Designing a minibinder against a bacterial flavin reductase like domain-containing protein

The target is a flavin reductase like domain-containing protein from bacteria.

Target sequence: MKAINPNEIKDNFIELIGKEWMLVSAGDKEKFNMMTASWGGVGVLWNRPVVFAFIRPERYTREFIDARNEFTITFLGPEHRKAHSICGSKSGREIDKVAATGLTPLFTEAGNPVFEEARLTLECKVVYKSEIEEAKFLDPTVFPRWYDEKNGNAHIVYIAEILNAWEK

Starting binder sequence: FSENALSEEAEVDGKKYLVVYDPDKDENYFIDLETGEDVLSDLSDEQFEKLFAVLESFEGFQLGR

In silico complex, binder last:
């Protein structure tokens, strides 16, 4: 993995997030988990490069994020669709996702999980956390479409500074 | 599976599967039709790619919402 400045990332994040999807990982060497996420953002806020991560509260990975307020975003590329299918459909409460995916975990200096197979990795520290609230929707059709008993609970919004980035 | 789940039968190397996408639960399954078990985690990479092509063909397919 080669360290890069976040400002020098040349990828189209709409395509990366929406088409290749993110692997959101959190925890440490003792225990970590990962999940697939296809909704998110990368931008600038408070004069810092940030990730906007949207995590439903029932996801196992949310517990790991909240424990340390740090997480990583991994972009695996198109050859790792099996990893995303597993991490998007199965809970780490029920299966060993590392064994099932065959991904190779590594750990950053801060102790965060990353993966050798990554094409681009973002190491993030949470700066701000909020919850999506029904009363704040100006388009009233959005909340009932995505947030109900069958679709799940409203996402937690994490705004996290990108502290480090690596590319292959 | 939810009432909005999409499914299609598929055959890979002479064995039959049910490919399922549940858009409400944000989940997918590859069901071995002889055993009734979800074999998503047990497939070889070659078997997975063939079945995943069916999964990707469902309208609106996306995970991680």
């Amino acid at each position: 993995m080669k360290a890069i400045n976040p400002n020098e990332i040349k990828d189209n994040f709409i395509e990366l997030i929406g088409k290749e999807w993110m692997l959101v990982s959190a925890g440490d060497k003792e225990k970590f988990n990962m999940m697939t996420a296809s909704w998110g953002g990368v931008g600038v806020l408070w004069n810092r490069p940030v990730v906007f991560a949207f995590i439903r509260p029932e996801r196992y990975t949310r517990e790991f994020i909240d424990a340390r307020n740090e997480f990583t975003i991994t972009f695996l590329g198109p050859e790792h669709r099996k990893a995303h299918s597993i991490c998007g459909s199965k809970s780490g409460r029920e299966i060993d996702k590392v064994a099932a995916t065959g991904l190779t975990p590594l750990f950053t200096e801060a102790g965060n999980p990353v993966f050798e197979e990554a094409r681009l990795t973002l190491e993030c520290k949470v700066v701000y956390k909020s919850e999506i609230e029904e009363a704040k929707f100006l388009d009233p059709t959005v909340f009932p479409r995505w947030y109900d008993e069958k679709n799940g609970n409203a996402h937690i919004v994490y705004i996290a500074e990108i502290l480090n980035a690596w590319e292959k | 599976f939810s009432e909005n789940a999409l499914s299609e039968e598929a055959e890979v190397d002479g064995k039959k599967y049910l490919v399922v996408y549940d858009p409400d639960k944000d989940e997918n399954y590859f069901i071995d039709l002889e055993t009734g078990e979800d074999v998503l985690s047990d497939l070889s990479d070659e078997q997975f790619e063939k079945l995943f092509a069916v999964l990707e063909s469902f309208e609106g397919f996306q995970l991680g919402r």

All structures and binding effects described here are computed predictions, and none is an experimental measurement.

The first candidate edits the binder with D to Y at position 24, E to F at position 56 and R to Y at position 65. If tested, it should come out behind the template, meaning the best design so far, here the starting binder. In the template, D24 rests against target K150, E56 forms a salt bridge with target R81, and R65 lies against target W39 and W146. The candidate has no reliable modelled placement. Losing the salt bridge may contribute, but the three edits cannot be judged separately, and none is kept.

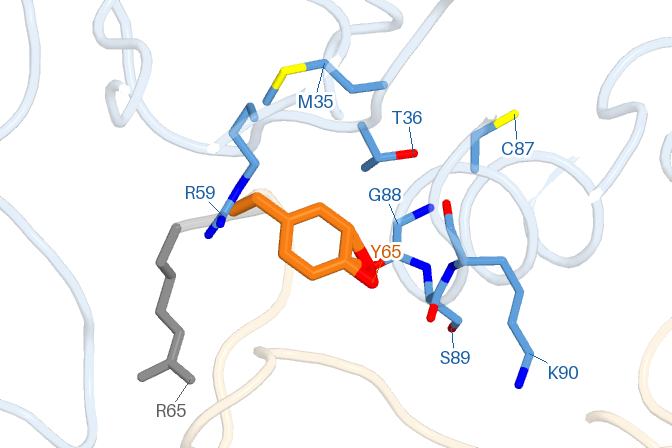
R to Y at position 65 is shown with target M35, T36, R59 and C87 through K90, with the old side chain gray, the new one orange and target residues blue. The close-ups each come from a single predicted structure, whose polar contacts are dashed; the text goes by what most predictions agree on, which may be fewer bonds.

With K to Q at position 25 in place, predicted binding stays about level. Both side chains only graze target K150 from this binder loop, which suggests that the positive charge matters little here. The template keeps K25.

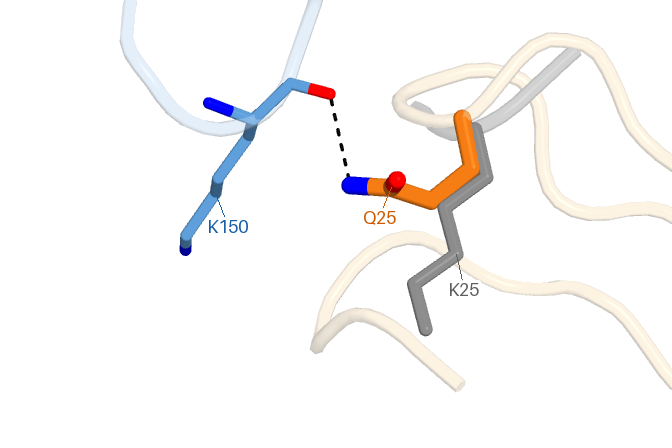
K to Q at position 25 is shown with target K150.

If D to L at position 26 goes ahead, the template is expected to remain the better binder. D26, in the binder's third strand, only brushes target R59, G88 and S89, and the leucine version cannot be placed with confidence. Such faint contacts do not explain the loss. D26 stays.

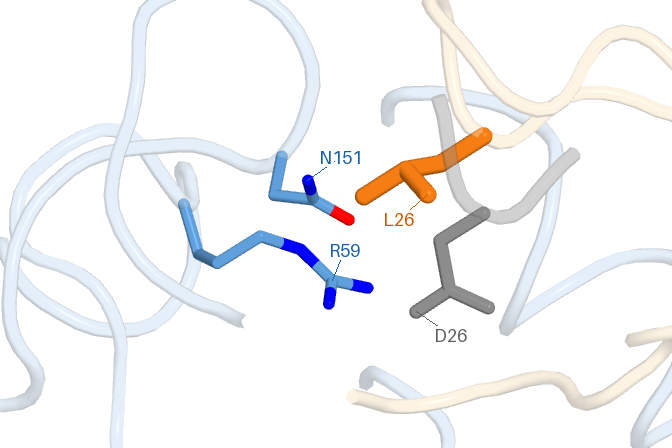
D to L at position 26 is shown with target R59 and N151.

If N to H at position 28 is tested, it should come out far ahead of the template. From the third strand, N28 hydrogen bonds to target S85 and S89. Histidine keeps a side-chain bond to S85 and the backbone bond to S89, and also packs against both serines. A flat, polar ring plausibly suits these small residues because it can cover them while still hydrogen bonding. Elsewhere, binder F52 gains packing with target W21 and S85, and binder L63 with target T36, while binder D45 loses its salt bridge to target K82, and binder F61 and Q62 leave target W21. This candidate becomes the template.

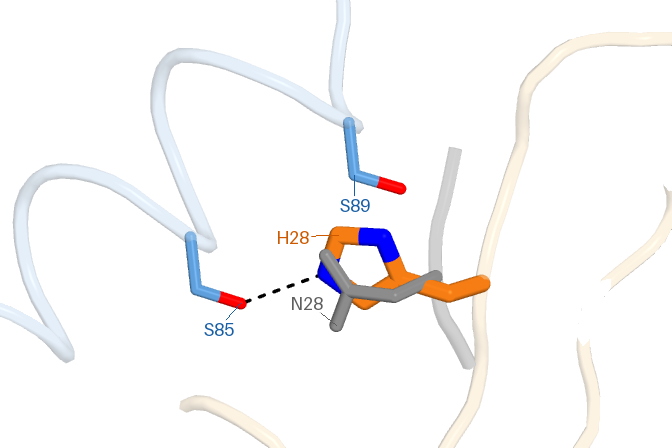
N to H at position 28 is shown with target S85 and S89.

With E to P at position 3, N to F at position 4 and D to K at position 24 in place, predicted binding falls sharply. Binder loop residues E3 and N4 have no lasting contact with the target, and D24 now only skims target K150. No dependable complex emerges, and the old contacts do not reveal why. All three edits are dropped.

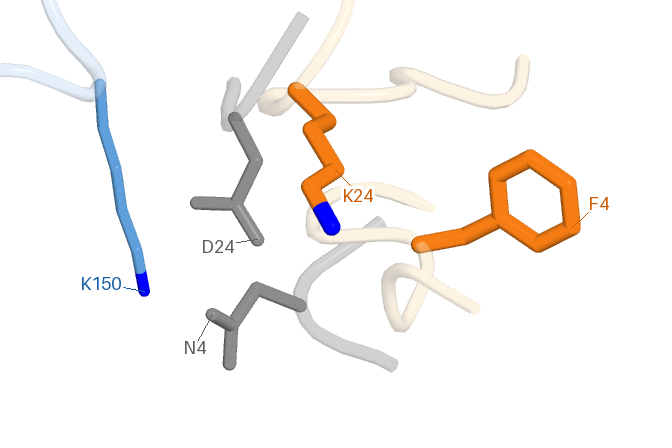
D to K at position 24 and N to F at position 4 are shown with target K150, with the candidate laid onto the template's pose.

If D to T at position 24, E to D at position 56 and R to Q at position 65 go ahead, the template is predicted to be much the better binder. T24 remains marginal, and Q65 still lies against target W39. In the binder's helix, however, D56 loses the salt bridge to target R81, probably because aspartate is one carbon shorter. Binder H28 also loses its backbone bond to target S89, and binder F52 its packing with target S85. The broken bridge is a reasonable suspect, though it is not isolated. The template is unchanged.

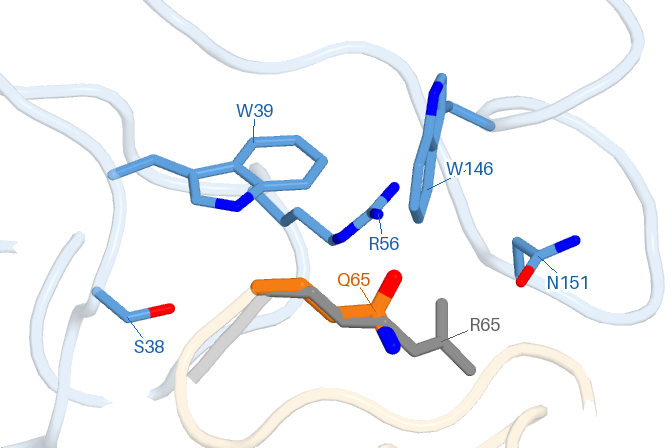
R to Q at position 65 is shown with target S38, W39, R56, W146 and N151.

If L to D at position 40 is tested, it should come out far behind the template. This loop leucine covers target S85 and I86. Aspartate trades that packing for a salt bridge with target K90, and binder H28 loses its backbone bond to target S89. New polar contacts elsewhere, including a bridge from binder D45 to target K82, do not make up the difference. Nonpolar cover over I86 appears to be worth more than added charge pairs, and L40 stays.

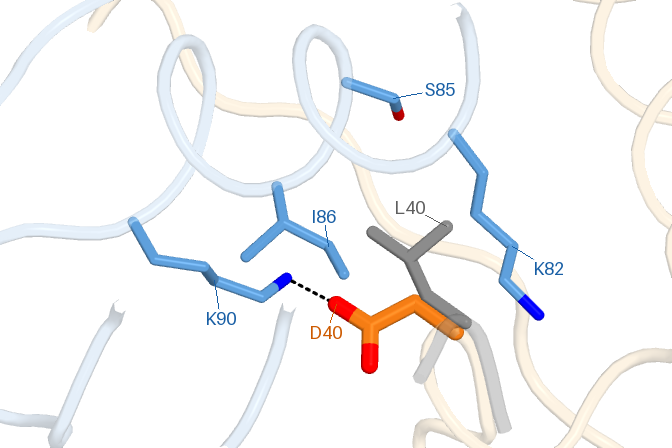
L to D at position 40 is shown with target K82, S85, I86 and K90.

With H to Y at position 28, E to D at position 56 and G to S at position 64 in place, modelled binding drops steeply. The original residues engage target S85 and S89, R81, and S38, respectively. The candidate's placement is uncertain, so a bulkier ring, a shorter acid and a side chain in place of glycine are all possible causes. None is carried forward.

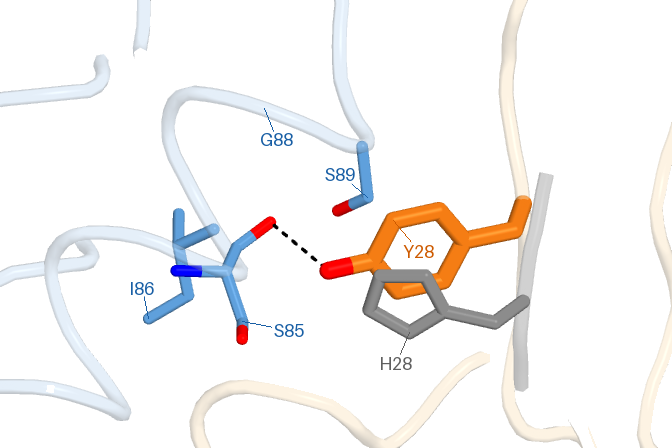
H to Y at position 28 is shown with target S85, I86, G88 and S89.

If F to L at position 52, L to P at position 63 and R to Y at position 65 go ahead, the template is expected to bind far better. Binder F52 and L63 both press against target W21, and R65 against target W39. The backbone of L63 also bonds to target S38. Proline restricts the backbone and lacks an amide hydrogen, so it could disrupt this arrangement, but there is no trustworthy complex and no way to separate the edits. The template stands.

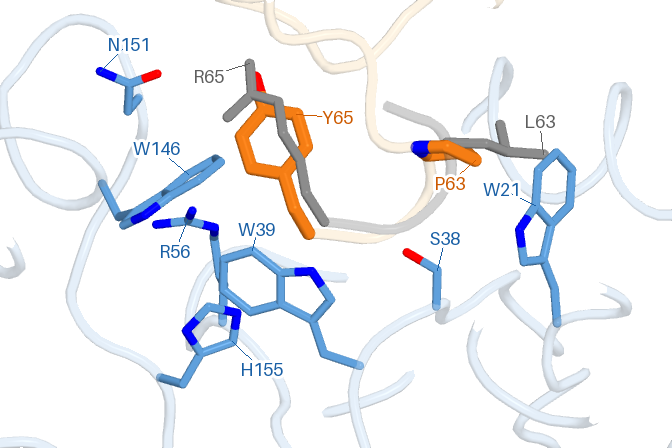
R to Y at position 65 and L to P at position 63 are shown with target W21, S38, W39, R56, W146, N151 and H155.

If F to I at position 48 is tested, it should trail the template by a wide margin. From the binder's helix, F48 lies across target R81, K82 and S85. Arginine and lysine have long hydrocarbon stems that a broad ring can cover. The smaller, branched isoleucine probably does this poorly, although its contacts cannot be modelled reliably. F48 is retained.

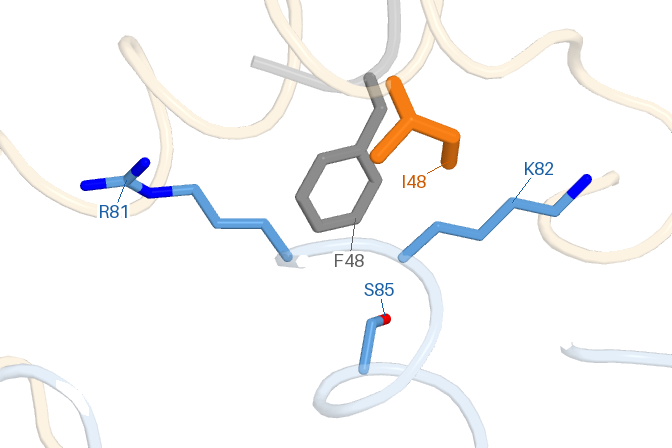
F to I at position 48 is shown with target R81, K82 and S85.

With L to P at position 43 in place, predicted binding falls a long way. L43 bonds to target K82 through its backbone, so the shape of this binder loop likely matters. Proline may bend it out of register, though the candidate gives no settled pose to confirm this. The edit is discarded.

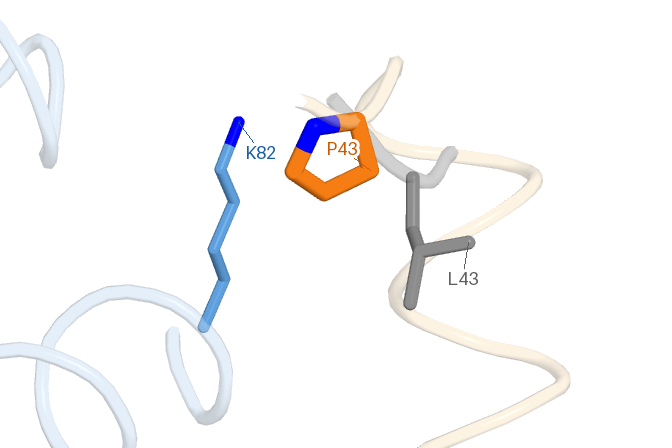
L to P at position 43 is shown with target K82.

If H to T at position 28, L to V at position 40 and Q to F at position 62 go ahead, the template is predicted to stay far stronger. Binder H28 and L40 together cover target S85, I86 and S89, while Q62 only brushes target S38, W39 and W146. Shrinking both covering residues could expose that patch, but the placement is unreliable and the phenylalanine may also contribute. None of the edits is kept.

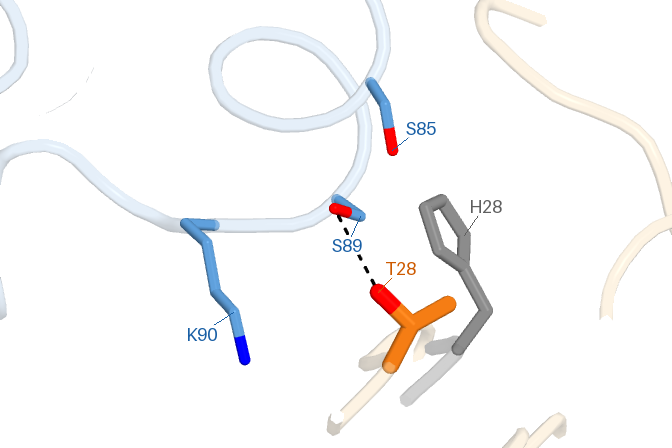
H to T at position 28 is shown with target S85, S89 and K90.

If R to E at position 65 is tested, it should come out behind the template. The binder's terminal arginine rests on target W39 and hydrogen bonds to target N151, but sits near the like charge of target R56. Glutamate makes a salt bridge with R56 and packs against target W39 and W146. However, the N151 bond disappears, and binder L63 loses contact with target S85. Those losses may outweigh the better charge match. R65 stays.

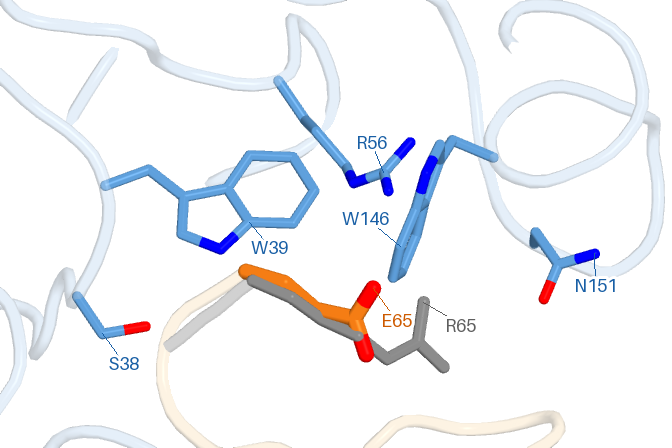
R to E at position 65 is shown with target S38, W39, R56, W146 and N151.

With D to K at position 24, D to N at position 26 and L to I at position 63 in place, predicted binding rises. Where D24 hardly reaches the target, K24 packs against target E149 and K150 and bonds backbone to backbone with K150. N26 lightly touches target G88 and S89. I63 keeps leucine's contacts with target W21, T36, H84 and S38, but gives up S85 and G88. Binder N4 also settles against target K150, and binder Q62 bonds to target S38. No single edit can take the credit, and K24 also appears in an earlier, much poorer candidate. All three enter the template.

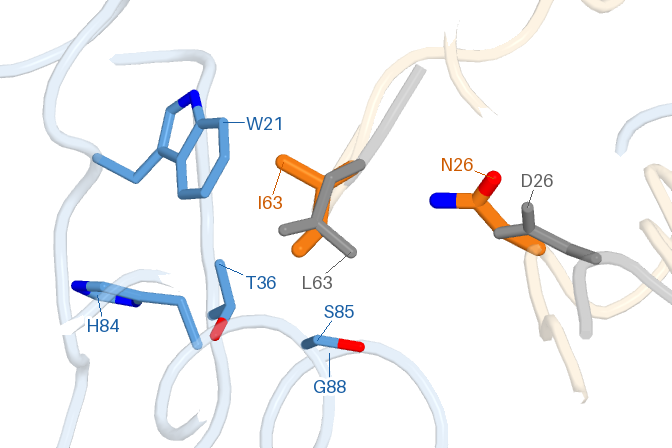
L to I at position 63 and D to N at position 26 are shown with target W21, T36, H84, S85 and G88.

If S to V at position 41 goes ahead, the template is expected to be outperformed as a binder. This loop serine only skirts target K82, I86 and A100. Valine packs against I86 and A100 and bonds to K82 through its backbone, while binder Q62 gains a hydrogen bond to target W39. The gain plausibly comes from extending the nonpolar cover that binder L40 provides. V41 joins the template.

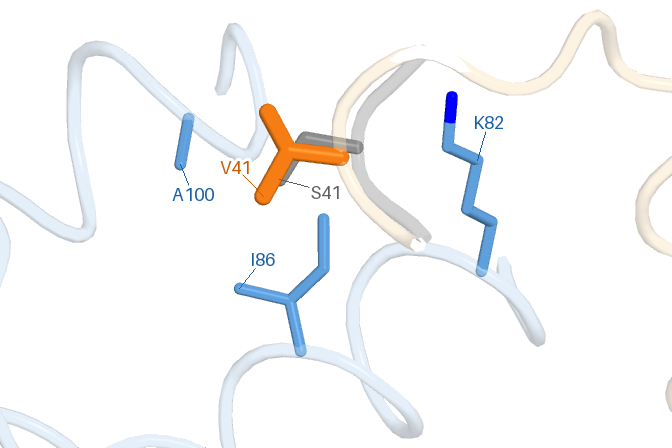
S to V at position 41 is shown with target K82, I86 and A100.

If E to Q at position 27 is tested, it should come out about level with the template. In the third strand, E27 leans on target S89, and glutamine touches it more lightly. Neither the charge nor the closer contact seems important, and E27 remains.

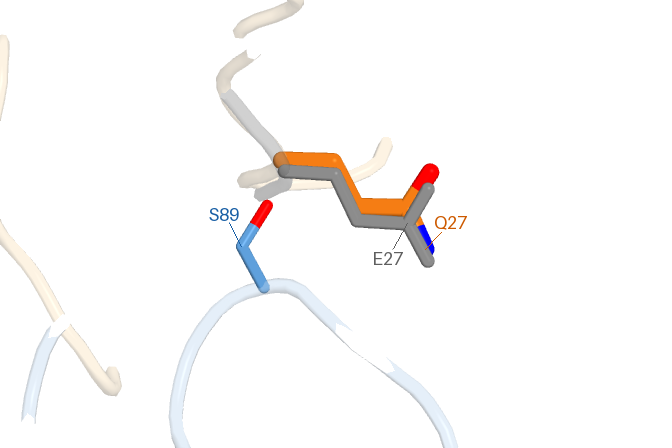
E to Q at position 27 is shown with target S89.

With L to M at position 40 in place, computed binding falls. Both side chains contact target S85, I86 and K90, but with methionine, binder H28 loses its bond to the backbone of S85 and binder F52 no longer packs on that serine. Taken with the aspartate result, this suggests that leucine's branched shape matters as well as its nonpolar character. The template keeps L40.

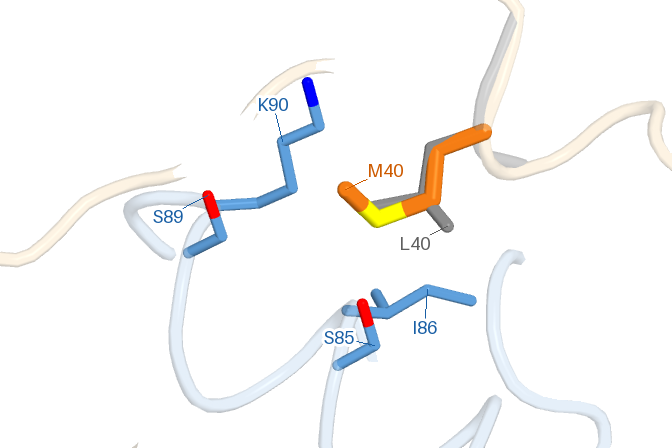
L to M at position 40 is shown with target S85, I86, S89 and K90.

If G to R at position 64 goes ahead, the template is predicted to be the better binder by far. G64, in the binder's tail, bonds backbone to backbone with target S38. Arginine preserves that bond, packs against target T36, R59 and G88, and bonds to the backbone of G88. It also brings a positive charge close to R59, so crowding and repulsion may both contribute. G64 stays.

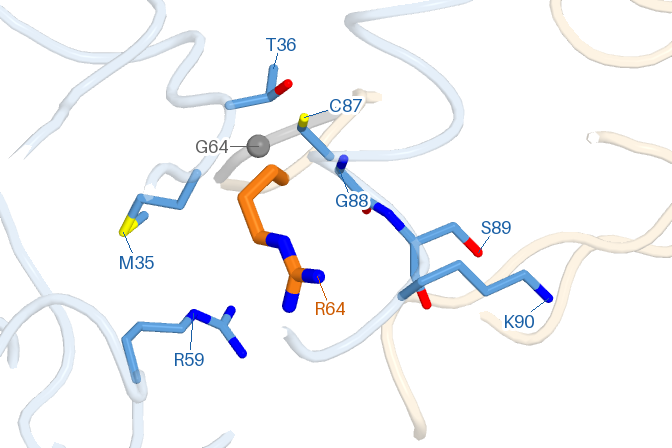
G to R at position 64 is shown with target M35, T36, R59 and C87 through K90.

If G to F at position 64 is tested, it should come out far behind the template. Phenylalanine keeps the bond to target S38 and lodges among target W21, T36, A37, H84, S85 and G88. Meanwhile, binder H28 loses its backbone-mediated bonds with target S85 and S89, and binder F52 comes away from S85. Since charged and neutral side chains both fare badly here, bulk is the likelier shared cause, with new contacts won at the expense of the surrounding fit. The edit is not kept.

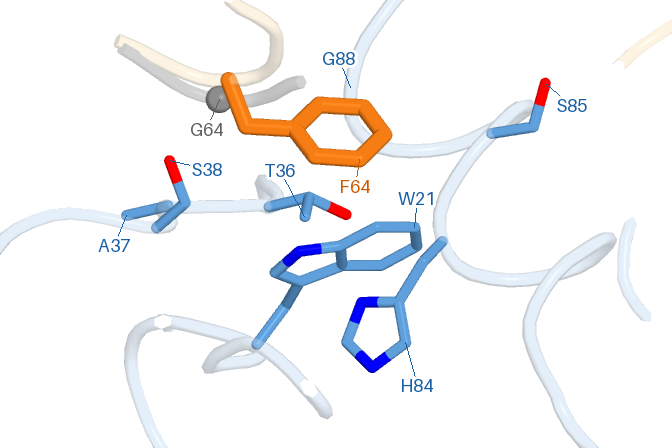
G to F at position 64 is shown with target W21, T36, A37, S38, H84, S85 and G88.

The best design overall carries D to K at position 24, D to N at position 26, N to H at position 28, S to V at position 41 and L to I at position 63. It is predicted to bind far better than the starting design, and its interface is modelled with confidence.

Final binder sequence: FSENALSEEAEVDGKKYLVVYDPKKNEHYFIDLETGEDVLVDLSDEQFEKLFAVLESFEGFQIGR

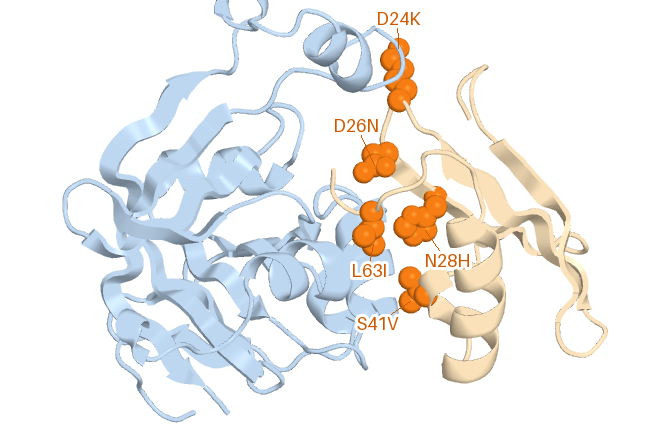
The whole final complex is shown with the target pale blue, the binder pale orange and the side chains that differ from the start as orange spheres.

The predictions favor a binder that closely covers the target's stretch from R81 to K90. Histidine at binder position 28 gives the clearest gain, combining packing and hydrogen bonding at target S85 and S89. Leucine at 40 and valine at 41 supply branched nonpolar cover for target I86, and phenylalanine at 48 spans target R81, K82 and S85. Binder F52 links this patch to target W21, while binder D38 pairs with target K90, and binder E49 and E56 with target R81, although none of these four is edited alone.

In the binder's tail, the predictions favor an aliphatic residue at 63 against target W21, T36 and H84, glycine at 64 beside target S38, and arginine over glutamate at 65. Binder K24, N26 and I63 are supported only as a group, and positions 25 and 27 tolerate glutamine. The predictions argue against aspartate or methionine at 40, proline at 43, isoleucine at 48 and bulk at 64, and, less certainly, against shortening the acid at 56. On this target, an added salt bridge or a larger contact patch is not expected to help when it disturbs the fit around target S85 and S89.